The target is a DUF7674 domain-containing protein from a Gammaproteobacteria bacterium.

Target sequence: MTLLELYNTCRKRFPELVHKVDEEHKRLWGSVGEEFAYSWFETLAHTLNHEMNHGVDPVELAGLFEYLEETYLTGDEEVKNCIDVGFTESLFWQVPPTKAARYWLLLPNTLKDLYIDFHDTKPA

Starting minibinder: SEAIEKAYKIAEEILDDFRMPASEVARSIAEIYNAVPKTEESKEAAKEALKLVFEGRDKGMKELRKALDKLIQ

This is the structural model for those sequences.
């Protein structure tokens, strides 16, 4: 799976979320495009962090987390790298531990491992 | 001991600089890219520059942690 295939599939499965991420990325970076894959995945993490801070039901995020694990496991090296250093390393940024705990419980083990490898600790 | 605990606390403060989002550093790359002609070469260069920023943060955190662990032990 390539980055372009991932983005198109993600847009079909999570159209409202991808729209939010695109708009936030355009606001911060001026545009969207393949050249911005790393910052786009970081922006995805920030969008989810914002949702967590506003109390979104963790079940609402479970499908996306499962999709990202599946995509990490089956994606090419560029996809794996974007999910690792772009998305997971920025997930939970400025989310209080008391809020983060309930989302961490639903985070797939693959993504938990990437997070702990970078942060050397849990977010909660 | 108290001294070792303090050393680990200081190490965490040093490492916290790497936990800040990579995008806080990388936006200047977008400003440069938006100011130059959009060609296949400039697109590939922008993609590579962003990759280097994000990968550099990951590597810097992991290597510095190893070095600080050795220093404290």

Every structure and binding effect described here is computed rather than measured.

## Mutant 1: position 58

Does the binder mutation p.Asp58His leave predicted binding unchanged?

Result: No, predicted binding falls sharply. Asp58 rests against the target's Val85 and Glu89, uncomfortably near the negative charges of Asp84 and Glu89. Histidine should ease that repulsion, yet no reliable complex emerges. The contacts do not explain why, and the starting design remains the running best.

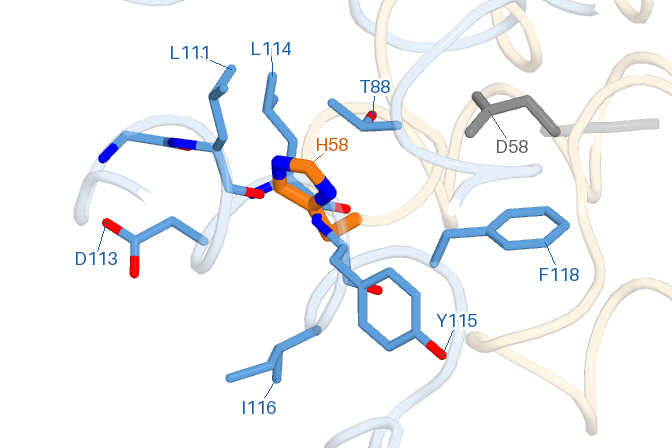
p.Asp58His, overlaid on the earlier pose near target Thr88, Leu114 and Phe118, with the old side chain gray, the new one orange and target residues blue. Dashes in these pictures mark polar contacts in a single prediction; the text follows the consensus of the predictions, so the two can differ.

## Mutant 2: positions 20 and 54

Is the target predicted to be bound less tightly after p.Met20Lys and p.Phe54Lys?

Result: Yes, far less tightly in the model. Met20 lies against target Trp93, while Phe54 nestles among target Tyr38, Ser39, Glu42, Val85 and Gly86. With both lysines, the binder's placement becomes uncertain. Burying a charge is usually costly, but either mutation could be responsible.

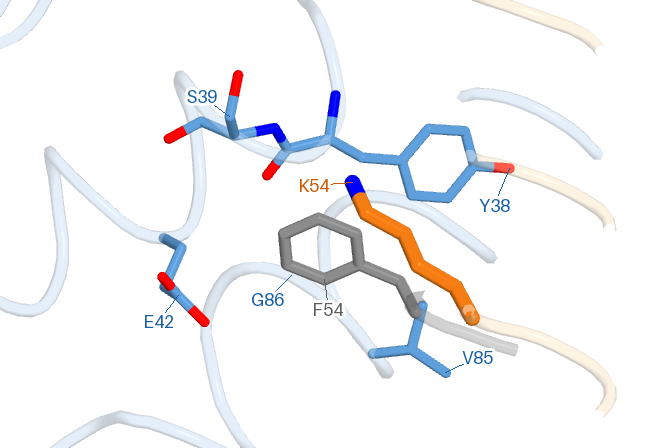
p.Phe54Lys, overlaid on the earlier pose near target Tyr38, Glu42 and Val85.

## Mutant 3: positions 23 and 26

Is the predicted effect of p.Ser23Glu and p.Ala26Lys on affinity enhancing, neutral or detrimental?

Result: Detrimental, as predicted. Lys26 keeps alanine's contact with target Trp29 and adds a salt bridge to target Glu42. However, Glu23 puts a negative charge near that same glutamate, whereas serine only grazed Trp29. The binder's Met20 also leaves target Trp93. Repulsion may offset the new bridge.

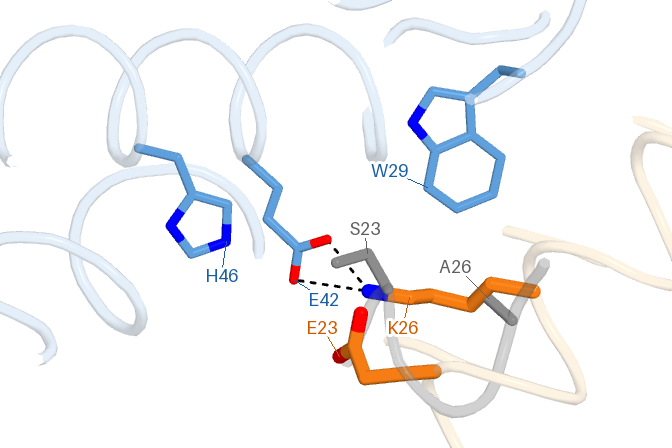
p.Ser23Glu and p.Ala26Lys, with target Trp29, Glu42 and His46.

## Mutant 4: position 65

Does p.Arg65Phe leave modelled binding unchanged?

Result: No, modelled binding drops steeply. Arg65 hydrogen-bonds to the backbone of target Phe118 and forms a salt bridge with target Asp120. Phenylalanine can do neither, which may be why the mutant finds no dependable binding position.

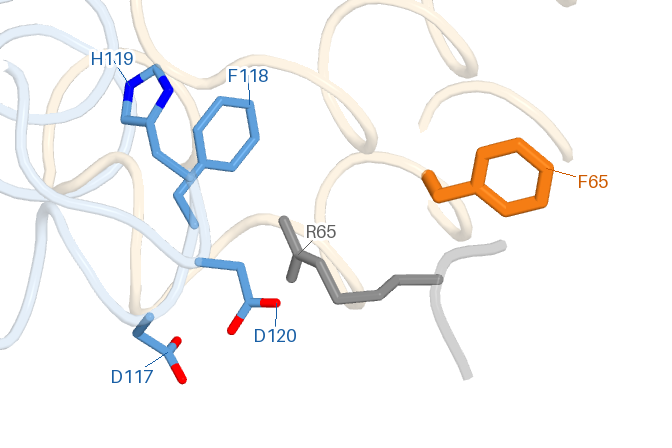
p.Arg65Phe, overlaid on the earlier pose near target Phe118 and Asp120.

## Mutant 5: positions 47 and 55

Should we expect looser binding after p.Lys47Ser and p.Glu55Asp?

Result: Yes, it is expected to be much looser. Lys47 lies along target Glu35 and pairs with Glu78, while Glu55 hydrogen-bonds to target Asn81. The mutant has no well-defined complex. Both replacements are shorter and may fall short of these partners, though their effects cannot be separated.

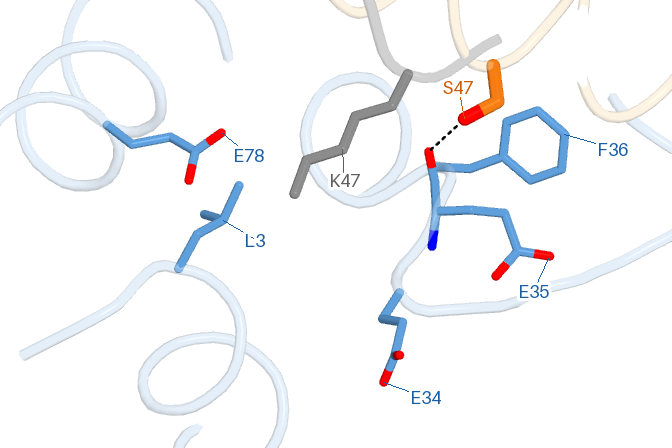
p.Lys47Ser, with target Glu35 and Glu78.

## Mutant 6: positions 30 and 54

How would you classify p.Ala30Val with p.Phe54Tyr: enhancing, neutral or detrimental to predicted affinity?

Result: Strongly detrimental in the prediction. Ala30 fits against target Trp29 and Phe36, and Phe54 sits among target Tyr38, Ser39 and their neighbours. Valine adds branching and tyrosine a hydroxyl. Either might crowd its site, but the placement is too uncertain to tell.

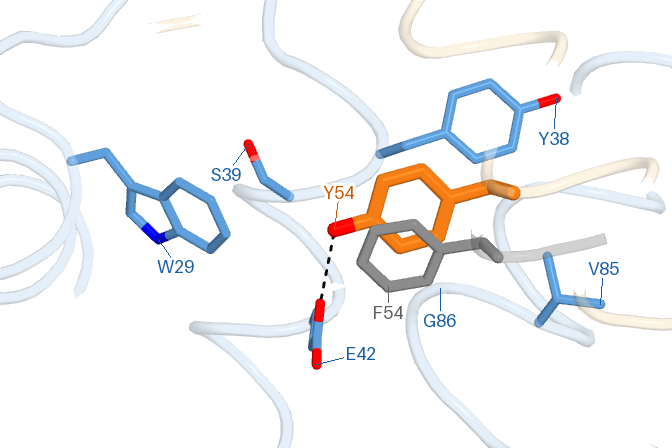
p.Phe54Tyr, with target Trp29, Tyr38, Ser39 and Glu42.

## Mutant 7: position 50

Is computed binding the same after p.Leu50Phe?

Result: No, computed binding is far weaker. Leu50 makes a nonpolar contact with target Phe36, and the mutant yields no trustworthy arrangement. Phenylalanine is also hydrophobic, so its larger, rigid ring is the likely problem.

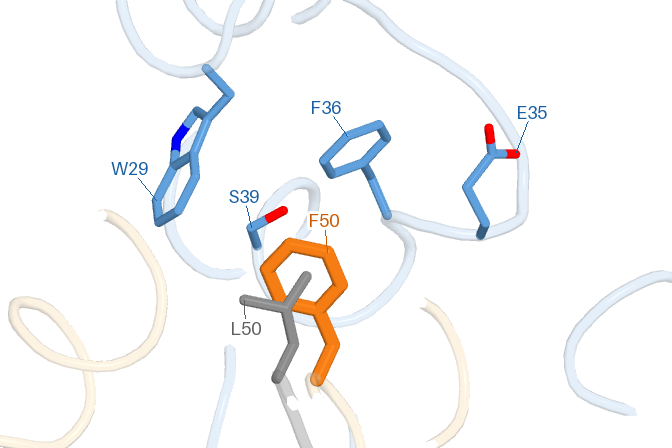
p.Leu50Phe, with target Trp29, Phe36 and Ser39.

## Mutant 8: position 46

Will the modelled binder hold the target less tightly after p.Ala46Asn?

Result: No, more tightly in the model. Alanine scarcely reaches target Glu35, but asparagine's amide hydrogen-bonds to that loop residue's backbone. Farther off, the binder's Arg19 trades contacts with target His119 for salt bridges to Glu42 and Glu89 and a hydrogen bond to Ser90, while binder Met20 leaves target Trp93. The gain may come from the added reach, this rearrangement or both. This mutant becomes the running best.

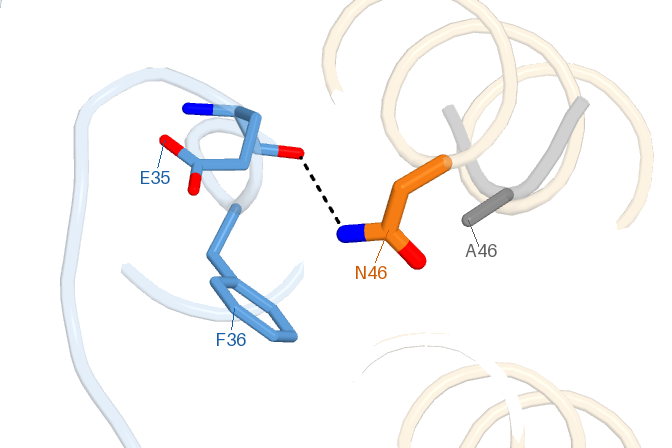
p.Ala46Asn, with target Glu35 and Phe36.

## Mutant 9: positions 43 and 58

Are p.Lys43Pro and p.Asp58His together predicted to be enhancing, neutral or detrimental?

Result: Severely detrimental to predicted affinity. Lys43 leans on target Glu35, and Asp58 now touches target Val85 and Phe118, still near Asp84 and Glu89. No credible complex forms. Proline may distort the binder's second helix, although histidine's share is unknown.

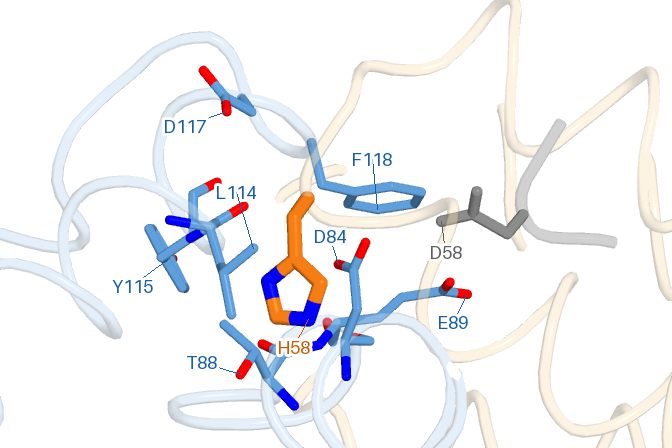
p.Asp58His, overlaid on the earlier pose near target Asp84, Glu89 and Phe118.

## Mutant 10: positions 17 and 58

Do p.Asp17Ala and p.Asp58His leave predicted binding unchanged?

Result: No, predicted binding goes up. His58 keeps the contacts with target Val85 and Phe118 and replaces repulsion with a hydrogen bond to Glu89. Binder position 17 makes no lasting target contact with either side chain. Histidine offers the visible explanation, but it fared badly in mutants 1 and 9, so its effect seems to depend on context and the credit belongs to the pair. Both join Asn46 in the running best.

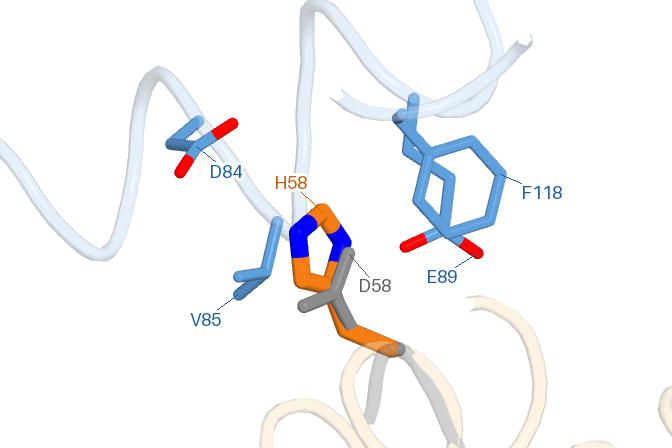
p.Asp58His, with target Asp84, Val85, Glu89 and Phe118.

## Mutant 11: position 54

Is the target predicted to be bound less tightly after p.Phe54Ser?

Result: Yes, much less tightly, the model suggests. In the running best, Phe54 contacts target Trp29, Tyr38, Ser39 and Glu42. Small, polar serine probably leaves that space unfilled, and the binder has no settled position.

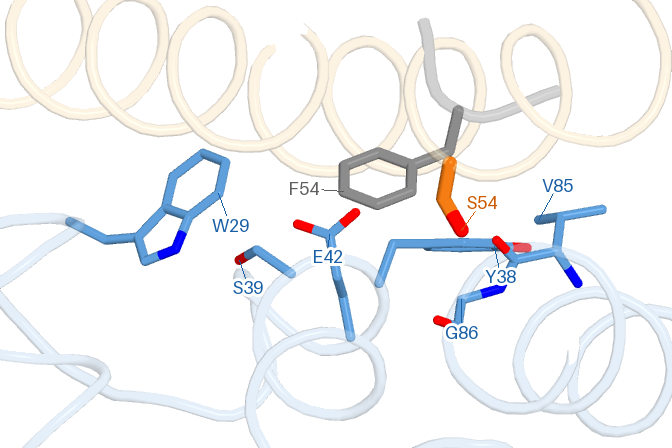
p.Phe54Ser, overlaid on the earlier pose near target Trp29, Tyr38, Ser39 and Glu42.

## Mutant 12: position 51

Is p.Lys51Gly enhancing, neutral or detrimental to computed affinity?

Result: About neutral, as computed. Lysine lies against target Tyr38, which glycine hardly touches, and the binder's Glu55 gains a hydrogen bond to that tyrosine. The lysine contact appears dispensable or compensated. The running best keeps Lys51.

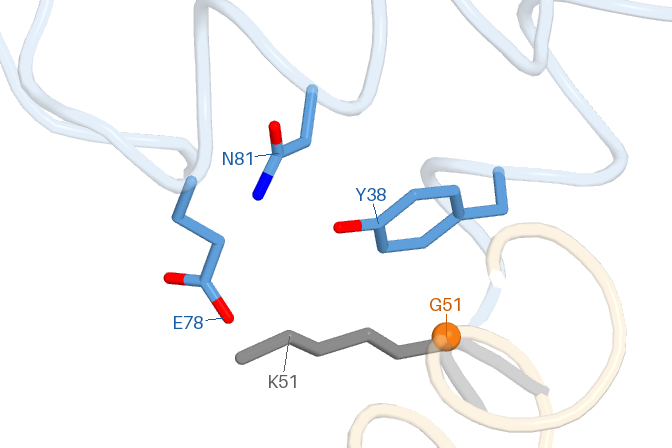
p.Lys51Gly, with target Tyr38, Glu78 and Asn81.

## Mutant 13: position 65

Does p.Arg65Glu leave modelled binding as it is?

Result: No, modelled binding goes down. Arginine's hydrogen bond to the target's Phe118 backbone and its contacts with His119 and Asp120 give way to a negative charge beside Asp120. The binder's Lys62 shifts its salt bridge from target Asp117 to Asp120 and bonds to the nearby backbone, apparently without making up the loss.

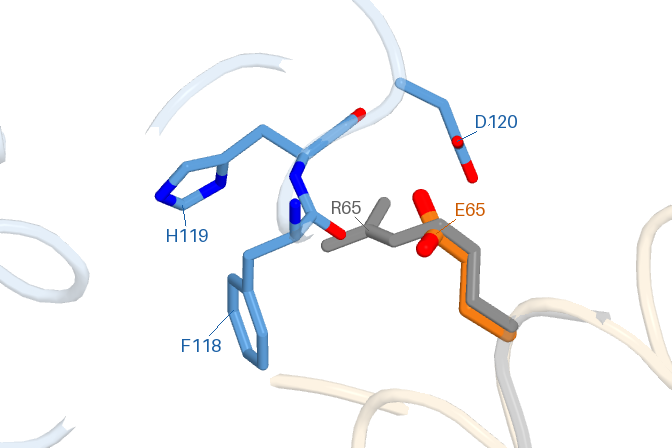
p.Arg65Glu, with target Phe118, His119 and Asp120.

## Mutant 14: position 46

Should we expect a weaker hold after p.Asn46Phe?

Result: No, the expected hold is about equal. The hydrogen bond to the target's Glu35 backbone disappears, but the ring settles against Glu35 and Phe36. Binder Lys47 also gains a salt bridge to target Glu34. Packing can apparently substitute for the hydrogen bond. Asn46 stays.

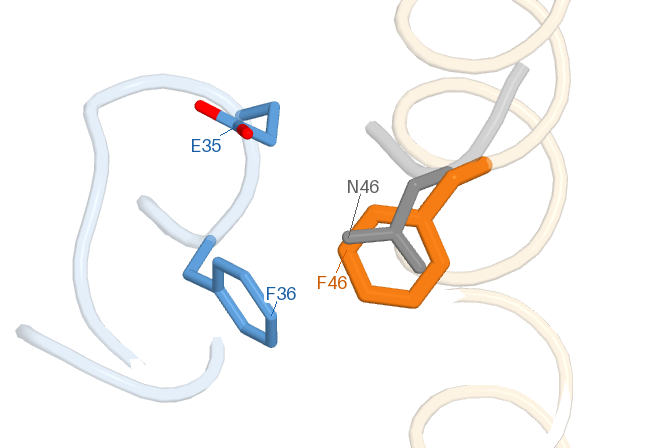
p.Asn46Phe, with target Glu35 and Phe36.

## Mutant 15: positions 26 and 51

Classify the predicted effect of p.Ala26Pro and p.Lys51Tyr: enhancing, neutral or detrimental?

Result: Heavily detrimental in the model. Tyr51 touches target Tyr38 as lysine did, but Pro26 loses alanine's contact with target Trp29. The binder's Arg19 also lets go of target Glu42, Glu89 and Ser90. Proline may disrupt the first helix, though tyrosine could contribute to the loss.

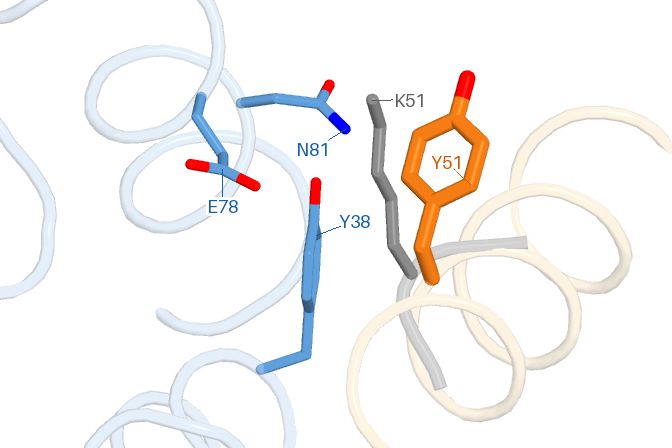
p.Lys51Tyr, with target Tyr38, Glu78 and Asn81.

## Mutant 16: position 51

Is predicted binding unchanged by p.Lys51Trp?

Result: No, predicted binding weakens. Tryptophan keeps the contact with target Tyr38, and binder Phe54 gains one with target Val85, but binder Glu55 no longer nestles against target Asn81. Since glycine is tolerated here, the bulky ring may be nudging its neighbours out of place.

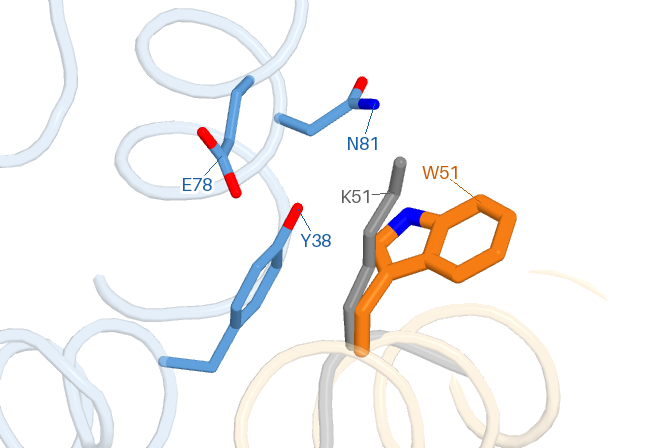
p.Lys51Trp, with target Tyr38, Glu78 and Asn81.

## Mutant 17: position 54

Will computed binding be less tight after p.Phe54Met?

Result: No, it is computed to be about as tight. Methionine keeps the contacts with target Tyr38, Ser39 and Glu42, though not Trp29. Taken with serine's outcome, this suggests that nonpolar bulk matters more than aromaticity. Phe54 stays.

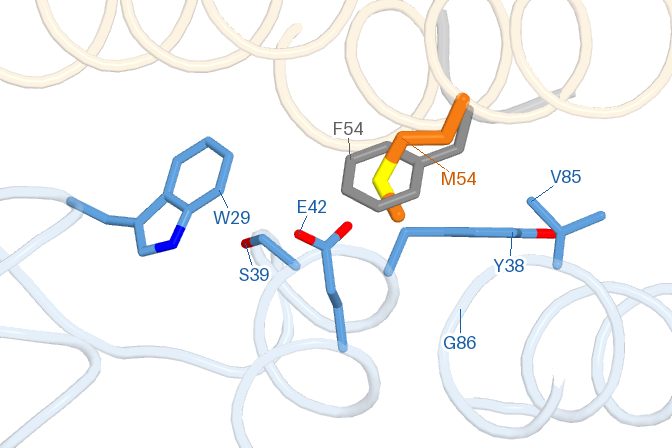
p.Phe54Met, with target Trp29, Tyr38, Ser39 and Glu42.

## Mutant 18: positions 43 and 51

Are p.Lys43Arg and p.Lys51Arg enhancing, neutral or detrimental to predicted affinity?

Result: Roughly neutral, by prediction. Like the lysines, Arg43 touches target Glu35 and Arg51 touches target Tyr38. Binder Glu44 comes near the like charge of target Glu34, with little apparent cost. Preserving length and charge seems to change little, and the lysines stay.

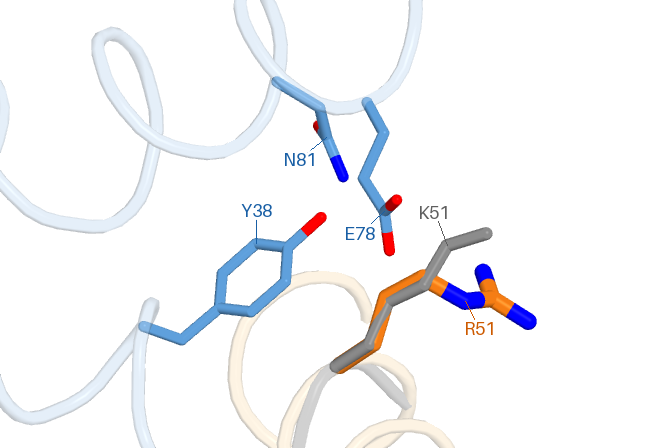
p.Lys51Arg, with target Tyr38, Glu78 and Asn81.

## Mutant 19: positions 57 and 58

Do p.Arg57Ser and p.His58Leu leave modelled binding unchanged?

Result: No, modelled binding falls a long way. Arg57 forms salt bridges with target Glu42 and Glu89, and His58 hydrogen-bonds to Glu89. Neither replacement can reproduce those interactions, and no convincing complex emerges. The acidic patch probably needs its partners, though we cannot apportion the loss.

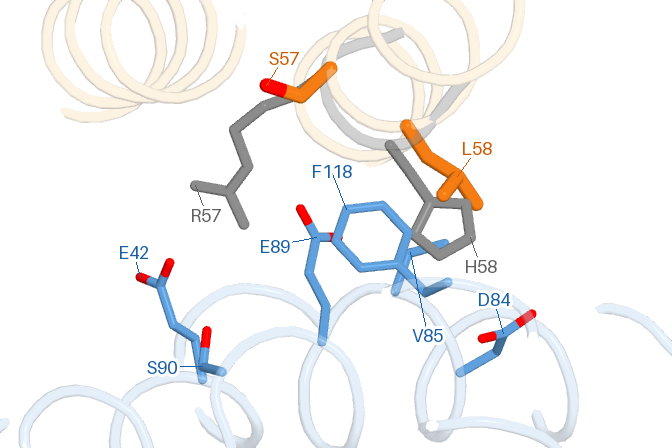
p.Arg57Ser and p.His58Leu, with target Glu42, Val85, Glu89 and Phe118.

## What this target wants

The overall best is mutant 10, which carries p.Asp17Ala, p.Ala46Asn and p.Asp58His. It is predicted to bind far better than the starting design, with a confidently modelled interface.

Final sequence: SEAIEKAYKIAEEILDAFRMPASEVARSIAEIYNAVPKTEESKEANKEALKLVFEGRHKGMKELRKALDKLIQ

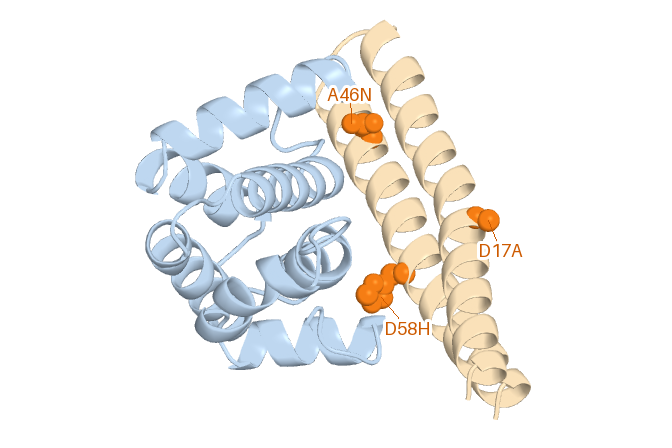
The final complex, with the target pale blue, the binder pale orange and side chains that differ from the start as orange spheres.

Against the target's aromatic surface of Trp29, Phe36 and Tyr38, the predictions favor a close nonpolar fit: phenylalanine or methionine at binder position 54 and leucine at 50. Alanine also seems to suit 26 and 30, although these changed only alongside other mutations. Binder position 46 does better reaching the target's Glu35 loop, with either asparagine or phenylalanine.

Around the target's acidic residues, the predictions favor positive charges and hydrogen-bond donors. The binder's Arg19 and Arg57 face target Glu42 and Glu89, its Lys47 meets Glu78, and its Arg65 lies by Asp120. Of these, only Arg65 is tested alone. His58 is favored in the company of Ala17 and Asn46.

The predictions argue against serine at binder position 54, phenylalanine at 50 or 65, glutamate at 65 and tryptophan at the otherwise tolerant 51. Paired mutations also suggest avoiding proline in the contacting helices and new negative charge near the target's Glu42.